# Side-chain swaps in a minibinder against a bacterial transport-associated protein

The target was a transport-associated protein from Pseudomonadota, or possibly one domain of it. The binding site was a mostly helical surface, with a hydrophobic patch flanked by charged residues and a strand.

Target sequence: MQTRYKLFTFSILLMSILTLSGCENYAEKTHESWVTPPPGAVYDDSTIFARITQAVQSDPVLQGAKVEIKVNDGNVVLSGTVNNEDQLTRVNMHTWIVDGVKKVDNQIVKK

Starting minibinder, 92 residues: SFADKFLRMLEEFAEENKDEPDLRKVSRRIMRAIFEFLNEHAEEARASPENRRVKKAFLDFAFYLAEEFEENGKLYSPEEFIEIFREILEAN

Folding the sequences together gives this model.
């Protein structure tokens, strides 16, 4: 009667695989979704703004930076001040990784 | 091709920076060059599925360099960039 045990074990294994797939939400990172959206799947400007804002505010390296973000039709304008080039680089990375960003006009001034 | 334009930019970058001993400065310069290239070629990058795949490889290259420094303290010389990018492009 090994067949029923094997089917039961196989079902548990499939559930484990599905659970691991569900861990995508746990391991969800912005840089893993660097794919440009397909035609007709454009994020709106408010979603782009919110994602860039959250990324910038959540990054401890960007403490002390003052970043203002404006988004129009996927065109992002960044302004404000940063303290060093590494902060400027990180703001650019957070911006370009967001789906729907078409172009970035970086007007940030380095102090 | 679109990928060839970026590879040519990397070749010019490597020649311009071959004598720079400060690899942290080189790293900041290549990041600036990547984002300037993306803006300069934004329309071309969106023009086809192939070009969008190549744009993803540009971003993957930038993130690879940043993550290697952040996780391992590793910085690459300008002459290494071309081979790293080719490997990333082939993986896409």
């Amino acid at each position: 009667m090994q067949t029923r045990y094997k089917l039961f074990t196989f079902s548990i294994l499939l559930m484990s695989i599905l659970t691991l797939s569900g861990c995508e939400n746990y391991a969800e990172k912005t840089h893993e979704s660097w794919v440009t959206p397909p035609p007709g799947a454009v994020y709106d400007d408010s979603t782009i703004f919110a994602r860039i804002t959250q990324a910038v505010q959540s990054d401890p390296v960007l403490q002390g930076a003052k970043v203002e973000i404006k988004v129009n039709d996927g065109n992002v304008v960044l302004s404000g001040t940063v303290n060093n080039e590494d902060q400027l680089t990180r703001v650019n990375m957070h911006t370009w990784i967001v789906d729907g960003v078409k172009k970035v006009d970086n007007q940030i001034v380095k102090k | 091709s679109f990928a060839d334009k970026f590879l040519r930019m990397l070749e010019e970058f490597a020649e311009e920076n071959k004598d720079e001993p400060d690899l942290r400065k080189v790293s900041r310069r290549i990041m600036r060059a990547i984002f300037e290239f993306l803006n300069e070629h934004a329309e071309e990058a969106r023009a086809s599925p192939e070009n969008r795949r190549v744009k993803k490889a540009f971003l993957d290259f930038a993130f690879y360099l940043a993550e290697e420094f952040e996780e391992n303290g590793k910085l690459y010389s300008p002459e290494e960039f071309i081979e790293i990018f080719r490997e990333i492009l082939e993986a896409n």

The binder initially engaged the site through helices 2 and 3. Its Phe35, Leu38, Leu59 and Phe63 covered the patch formed by target Met93, Trp96 and Ile97. Binder Arg24, Arg28, Arg32 and Glu70 made salt bridges to the cluster of target Glu85, Asp86 and Arg90, while binder Asn39 reached the strand.

Each trial was compared with the parent sequence, meaning the best design at that point. All structures and effects on binding were computed, and none was tested by experiment.

## The helix 2 face and the rim of the site

In trial 1, Asn39→Asp gave much lower predicted affinity. Binder Asn39 had rested against target Trp96 and Val104 and hydrogen-bonded to the Val104 backbone, whereas the variant could not be placed reliably on the target. Aspartate has nearly the same shape but is charged and cannot donate a side-chain hydrogen bond, which suggested that shape alone was insufficient here.

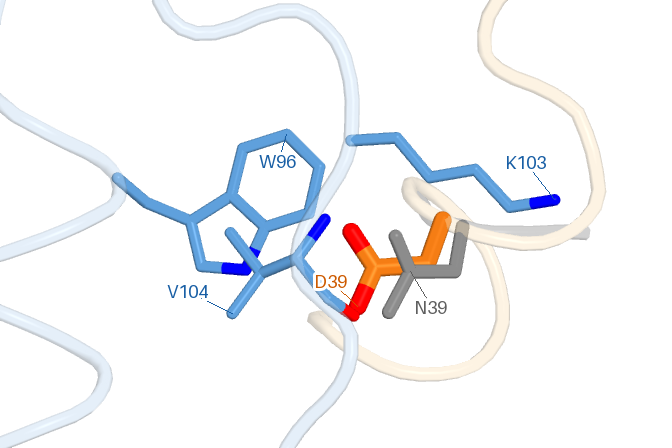
Asn39→Asp is overlaid on the parent pose, with the old side chain in gray, the new one in orange and target Trp96, Lys103 and Val104 in blue. These views use one predicted model apiece and draw its polar contacts as dashes; only those that persist from model to model count as bonds in the text.

Trial 2 tested Arg28→Lys, which was predicted to be harmful. The arginine had lain along target Glu85 and formed a salt bridge with Asp86, and no dependable binding mode emerged for the variant. Since the charge was conserved, the reach or broader hydrogen bonding of arginine may have mattered.

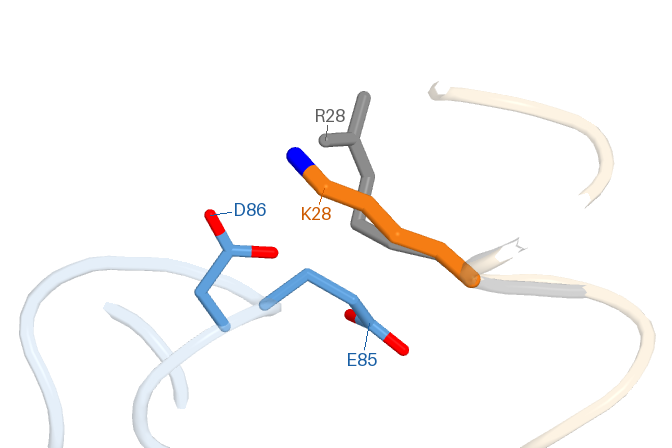
Arg28→Lys is overlaid on the parent pose beside target Glu85 and Asp86.

With Phe35→Gln in trial 3, predicted affinity was far lower. The ring had contacted target Asn92, Met93 and Trp96, and the arrangement of the complex became uncertain without it. A flexible, polar amide was probably a poor substitute for a flat, nonpolar surface against methionine and tryptophan.

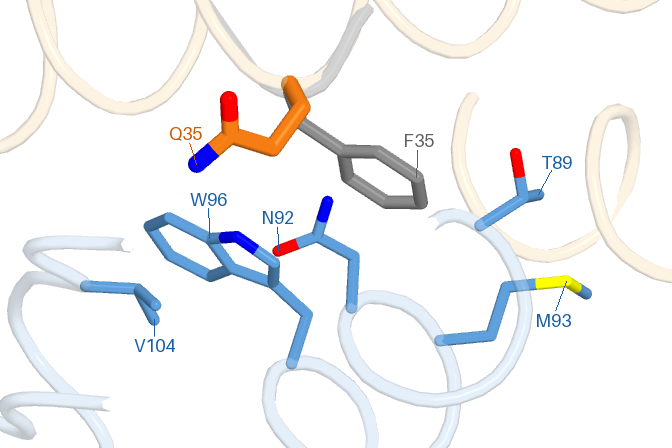
Phe35→Gln is overlaid on the parent pose near target Asn92, Met93 and Trp96.

The Arg52→Glu swap in trial 4 lowered predicted affinity. Binder Arg52, on helix 3, had only grazed target Pro39, yet the variant lacked a well-defined placement. So marginal a contact did not explain the result, although the charge reversal might have acted over a longer range.

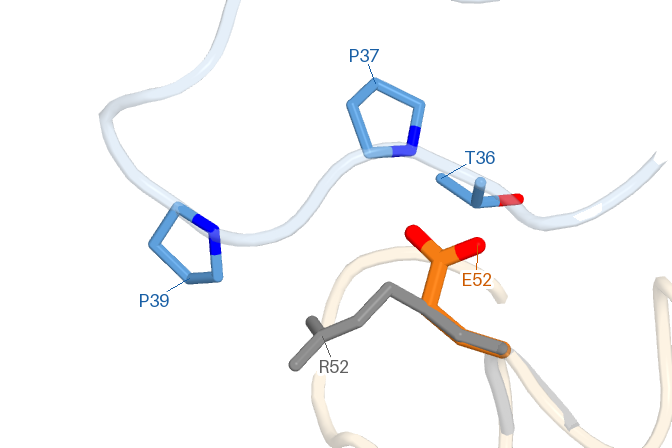
Arg52→Glu is overlaid on the parent pose near target Thr36, Pro37 and Pro39.

In trial 5, Asn39→Arg was predicted to be very harmful. No reliable complex remained in place of the one in which asparagine had bonded to the backbone of target Val104. Arginine can donate hydrogen bonds, but it was probably too long to reproduce that geometry. The starting design remained the parent sequence.

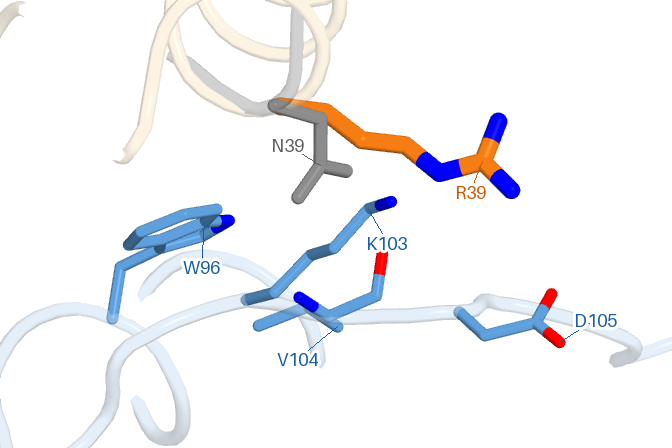
Asn39→Arg is overlaid on the parent pose beside target Trp96, Lys103, Val104 and Asp105.

## The edge of the hydrophobic patch and the acidic flank

Trial 6 introduced Phe63→Arg, and predicted affinity was higher. Phenylalanine on binder helix 3 had touched target Met93 and Ile97, while arginine retained only Met93. The binder also shifted, losing the salt bridge from its Arg32 to target Glu85 and the contact of its Ala66 with target Met93. These losses did not explain the gain, but a long side chain with a charged tip may have suited a partly exposed position. The swap was carried forward.

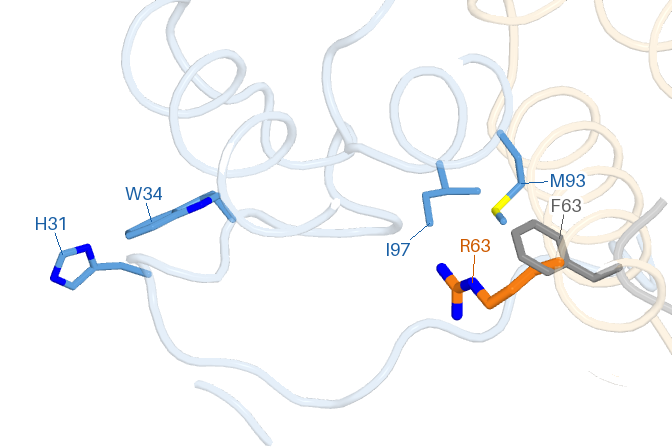
Phe63→Arg is shown with target His31, Trp34, Met93 and Ile97.

In trial 7, Arg24→Glu left predicted affinity far below that of the new parent sequence. A salt bridge with target Asp86 gave way to two negative charges close together, making repulsion a likely cause. The binder moved and regained the Arg32 and Ala66 contacts lost in trial 6, but these did not compensate.

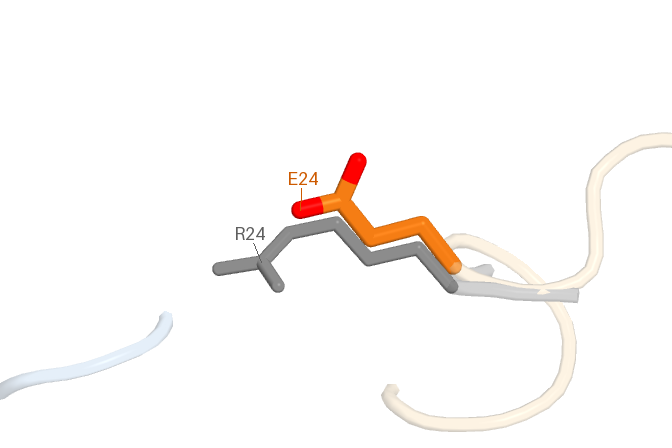
Arg24→Glu is shown with the parent overlaid on the new pose and no target residue near enough to draw.

## The strand contact and outlying positions

Asn39→Phe, in trial 8, was predicted to be strongly harmful. In the parent sequence, asparagine still touched target Trp96 and bonded to the Val104 backbone, but the variant had no trustworthy placement. Phenylalanine cannot make that hydrogen bond, and nonpolar bulk apparently did not replace it.

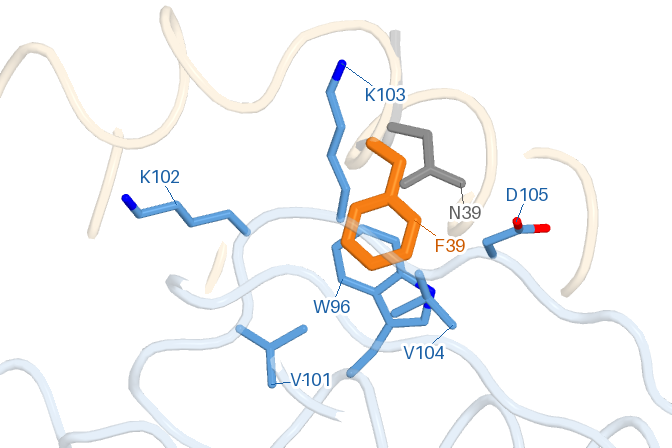
Asn39→Phe is overlaid on the parent pose beside target Trp96 and Val101 through Asp105.

Trial 9 tested Ala91→Asn, which was predicted to be harmless, leaving affinity essentially unchanged. Neither residue at this helix 4 position made a consistent target contact. A shift restored the salt bridge between binder Arg32 and target Glu85 without evident benefit, and the swap was not retained.

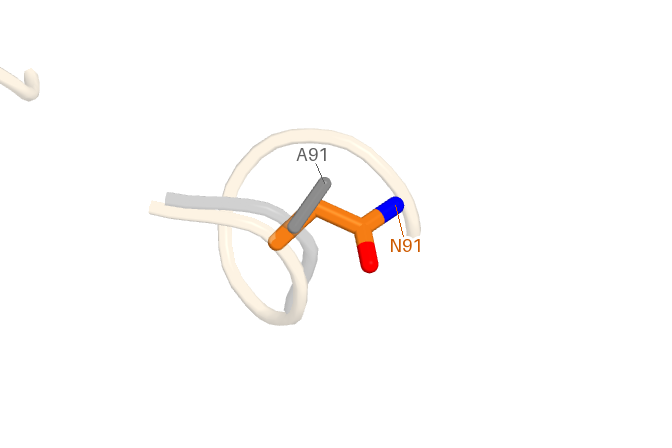
Ala91→Asn is shown with the parent overlaid on the new pose and no target residue within drawing range.

For Asn39→Gln in trial 10, predicted affinity was much lower. The complex could no longer be modeled with confidence, even though glutamine preserves the amide. One extra methylene group may have been enough to misalign it with the backbone of target Val104.

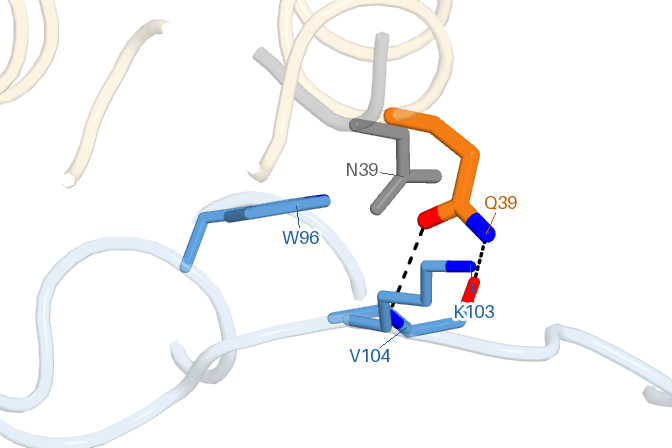
Asn39→Gln is shown with target Trp96, Lys103 and Val104.

In trial 11, Asn39→Tyr sharply lowered predicted affinity. The variant had no settled position against target Trp96 and Val104. Tyrosine carries its hydrogen-bonding group at the far end of a rigid ring, presumably well beyond where the asparagine amide had been.

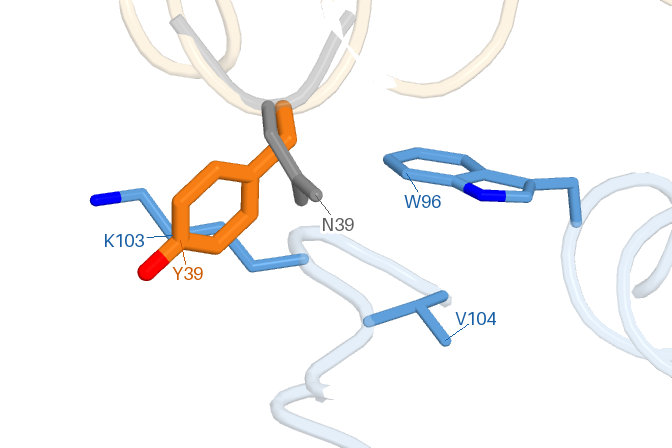
Asn39→Tyr is overlaid on the parent pose near target Trp96, Lys103 and Val104.

## Around the charged cluster

Trial 12 applied Arg28→Lys to the parent sequence carrying Arg63, and the swap was again predicted to be harmful. Here lysine kept both the contact with target Glu85 and the salt bridge with Asp86, while a shift let binder Arg32 pair with Glu85. The contacts therefore did not account for the loss, though both trials pointed to a preference for arginine beyond its charge.

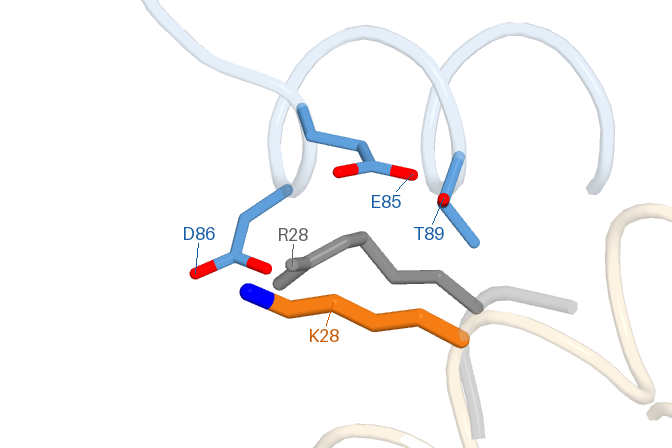
Arg28→Lys is shown with target Glu85, Asp86 and Thr89.

With Phe69→Lys in trial 13, predicted affinity was higher. Neither side chain touched the target consistently, but the binder shifted and its Ala66 gained a backbone hydrogen bond with target Arg90. The benefit may have come from this repositioning or from adding positive charge toward the target's acidic residues. Lys69 joined Arg63 in the parent sequence.

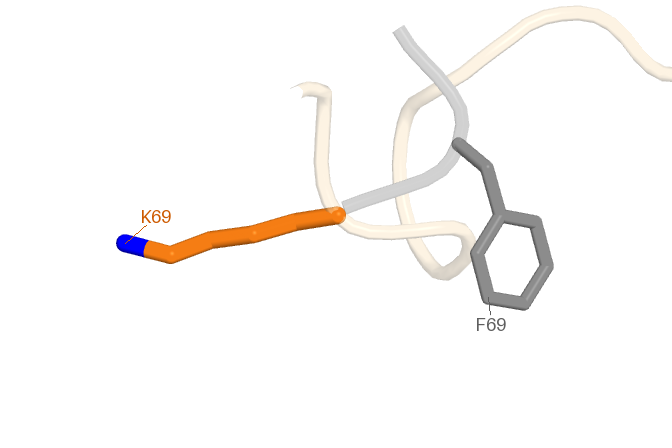
Phe69→Lys is shown with the parent overlaid on the new pose and no target residue close enough to appear.

Ala66→Thr, in trial 14, was predicted to be helpful. The hydrogen bond with target Arg90 disappeared, and threonine made no persistent contact of its own. As the binder moved, its Phe35 gained contact with target Thr89 and its Ala62 with target Met93, while its Arg63 lost contact with target Met93 and Ile97, both of which it had been touching by then. The branched side chain may have acted indirectly, by changing how the helices sat on the patch. This swap was also kept.

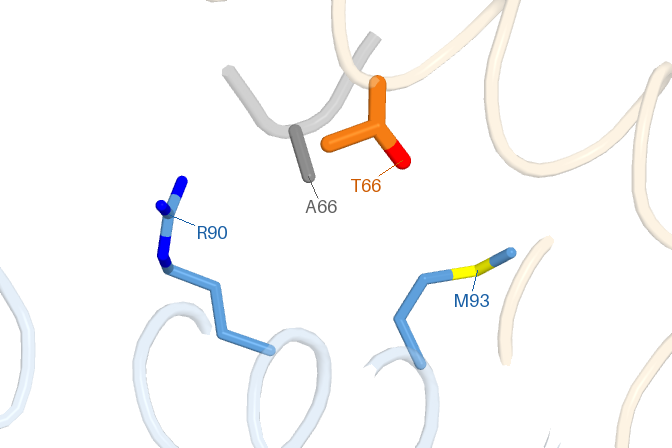
Ala66→Thr is shown with target Arg90 and Met93.

## Around target Trp96

Trial 15 tested Asn39→Tyr in the updated parent sequence, and predicted affinity was far lower. Asparagine had maintained its contact with target Trp96 and its bond to the Val104 backbone, while tyrosine again left the binding mode unresolved. The changes on helix 3 had apparently not relaxed the demands on this position.

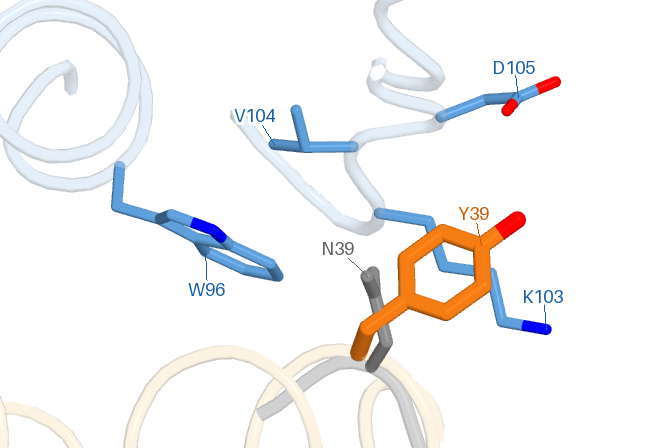
Asn39→Tyr is overlaid on the parent pose beside target Trp96, Lys103, Val104 and Asp105.

In trial 16, Phe35→Lys was predicted to be very harmful. The ring had spanned target Thr89, Asn92, Met93 and Trp96, and the variant yielded no convincing complex. Lysine probably both removed that packing and brought a charge into a largely nonpolar contact.

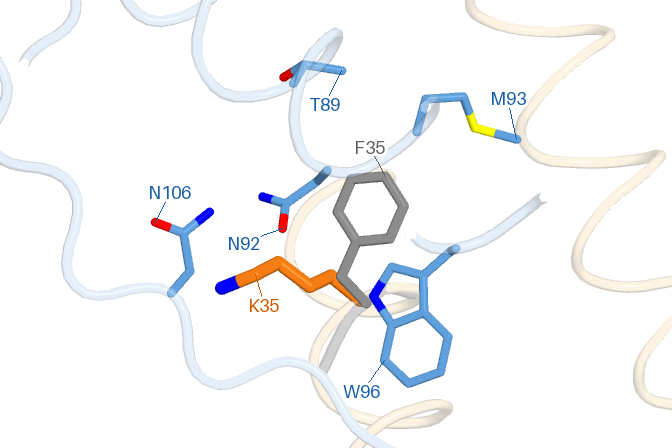
Phe35→Lys is overlaid on the parent pose near target Thr89, Asn92, Met93 and Trp96.

## The interface as a whole

The best design carried Phe63→Arg/Ala66→Thr/Phe69→Lys, and its predicted affinity was much higher than that of the start. Its interface was modeled with confidence and included a salt bridge from binder Lys69 to target Asp86.

Best sequence: SFADKFLRMLEEFAEENKDEPDLRKVSRRIMRAIFEFLNEHAEEARASPENRRVKKAFLDFARYLTEEKEENGKLYSPEEFIEIFREILEAN

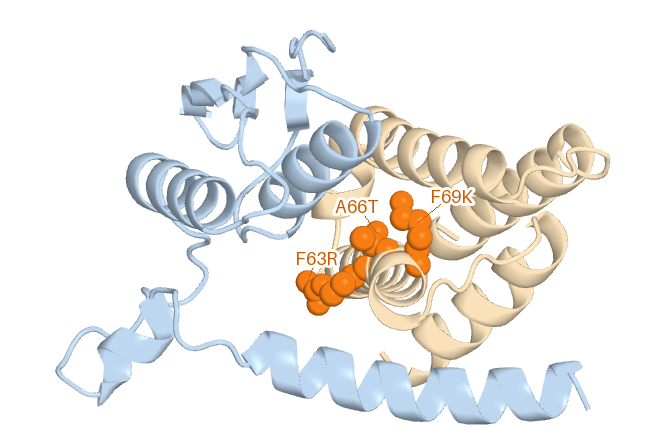
The whole complex is shown with the target in pale blue, the binder in pale orange and the side chains that differ from the start as orange spheres.

The predictions favored a binder built around two helix 2 residues: aromatic Phe35 against target Thr89, Asn92, Met93 and Trp96, and the short, neutral amide of Asn39 at the target Val104 backbone. Binder Met31, Leu38, Leu59 and Ala62 supplied further nonpolar packing, although they were not varied.

Toward target Glu85 and Asp86, the predictions favored positive charge, with arginine preferred to glutamate at binder position 24 and to lysine at 28, even though neither arginine retained its salt bridge in the best design. On helix 3, they favored arginine at 63 and lysine at 69 over phenylalanine, and threonine over alanine at 66, while binder Glu70 paired with target Arg90. The changes to avoid, by these predictions, were polar or charged replacements for binder Phe35, any tested replacement for Asn39, lysine at position 28, and negative charge at positions 24 and 52.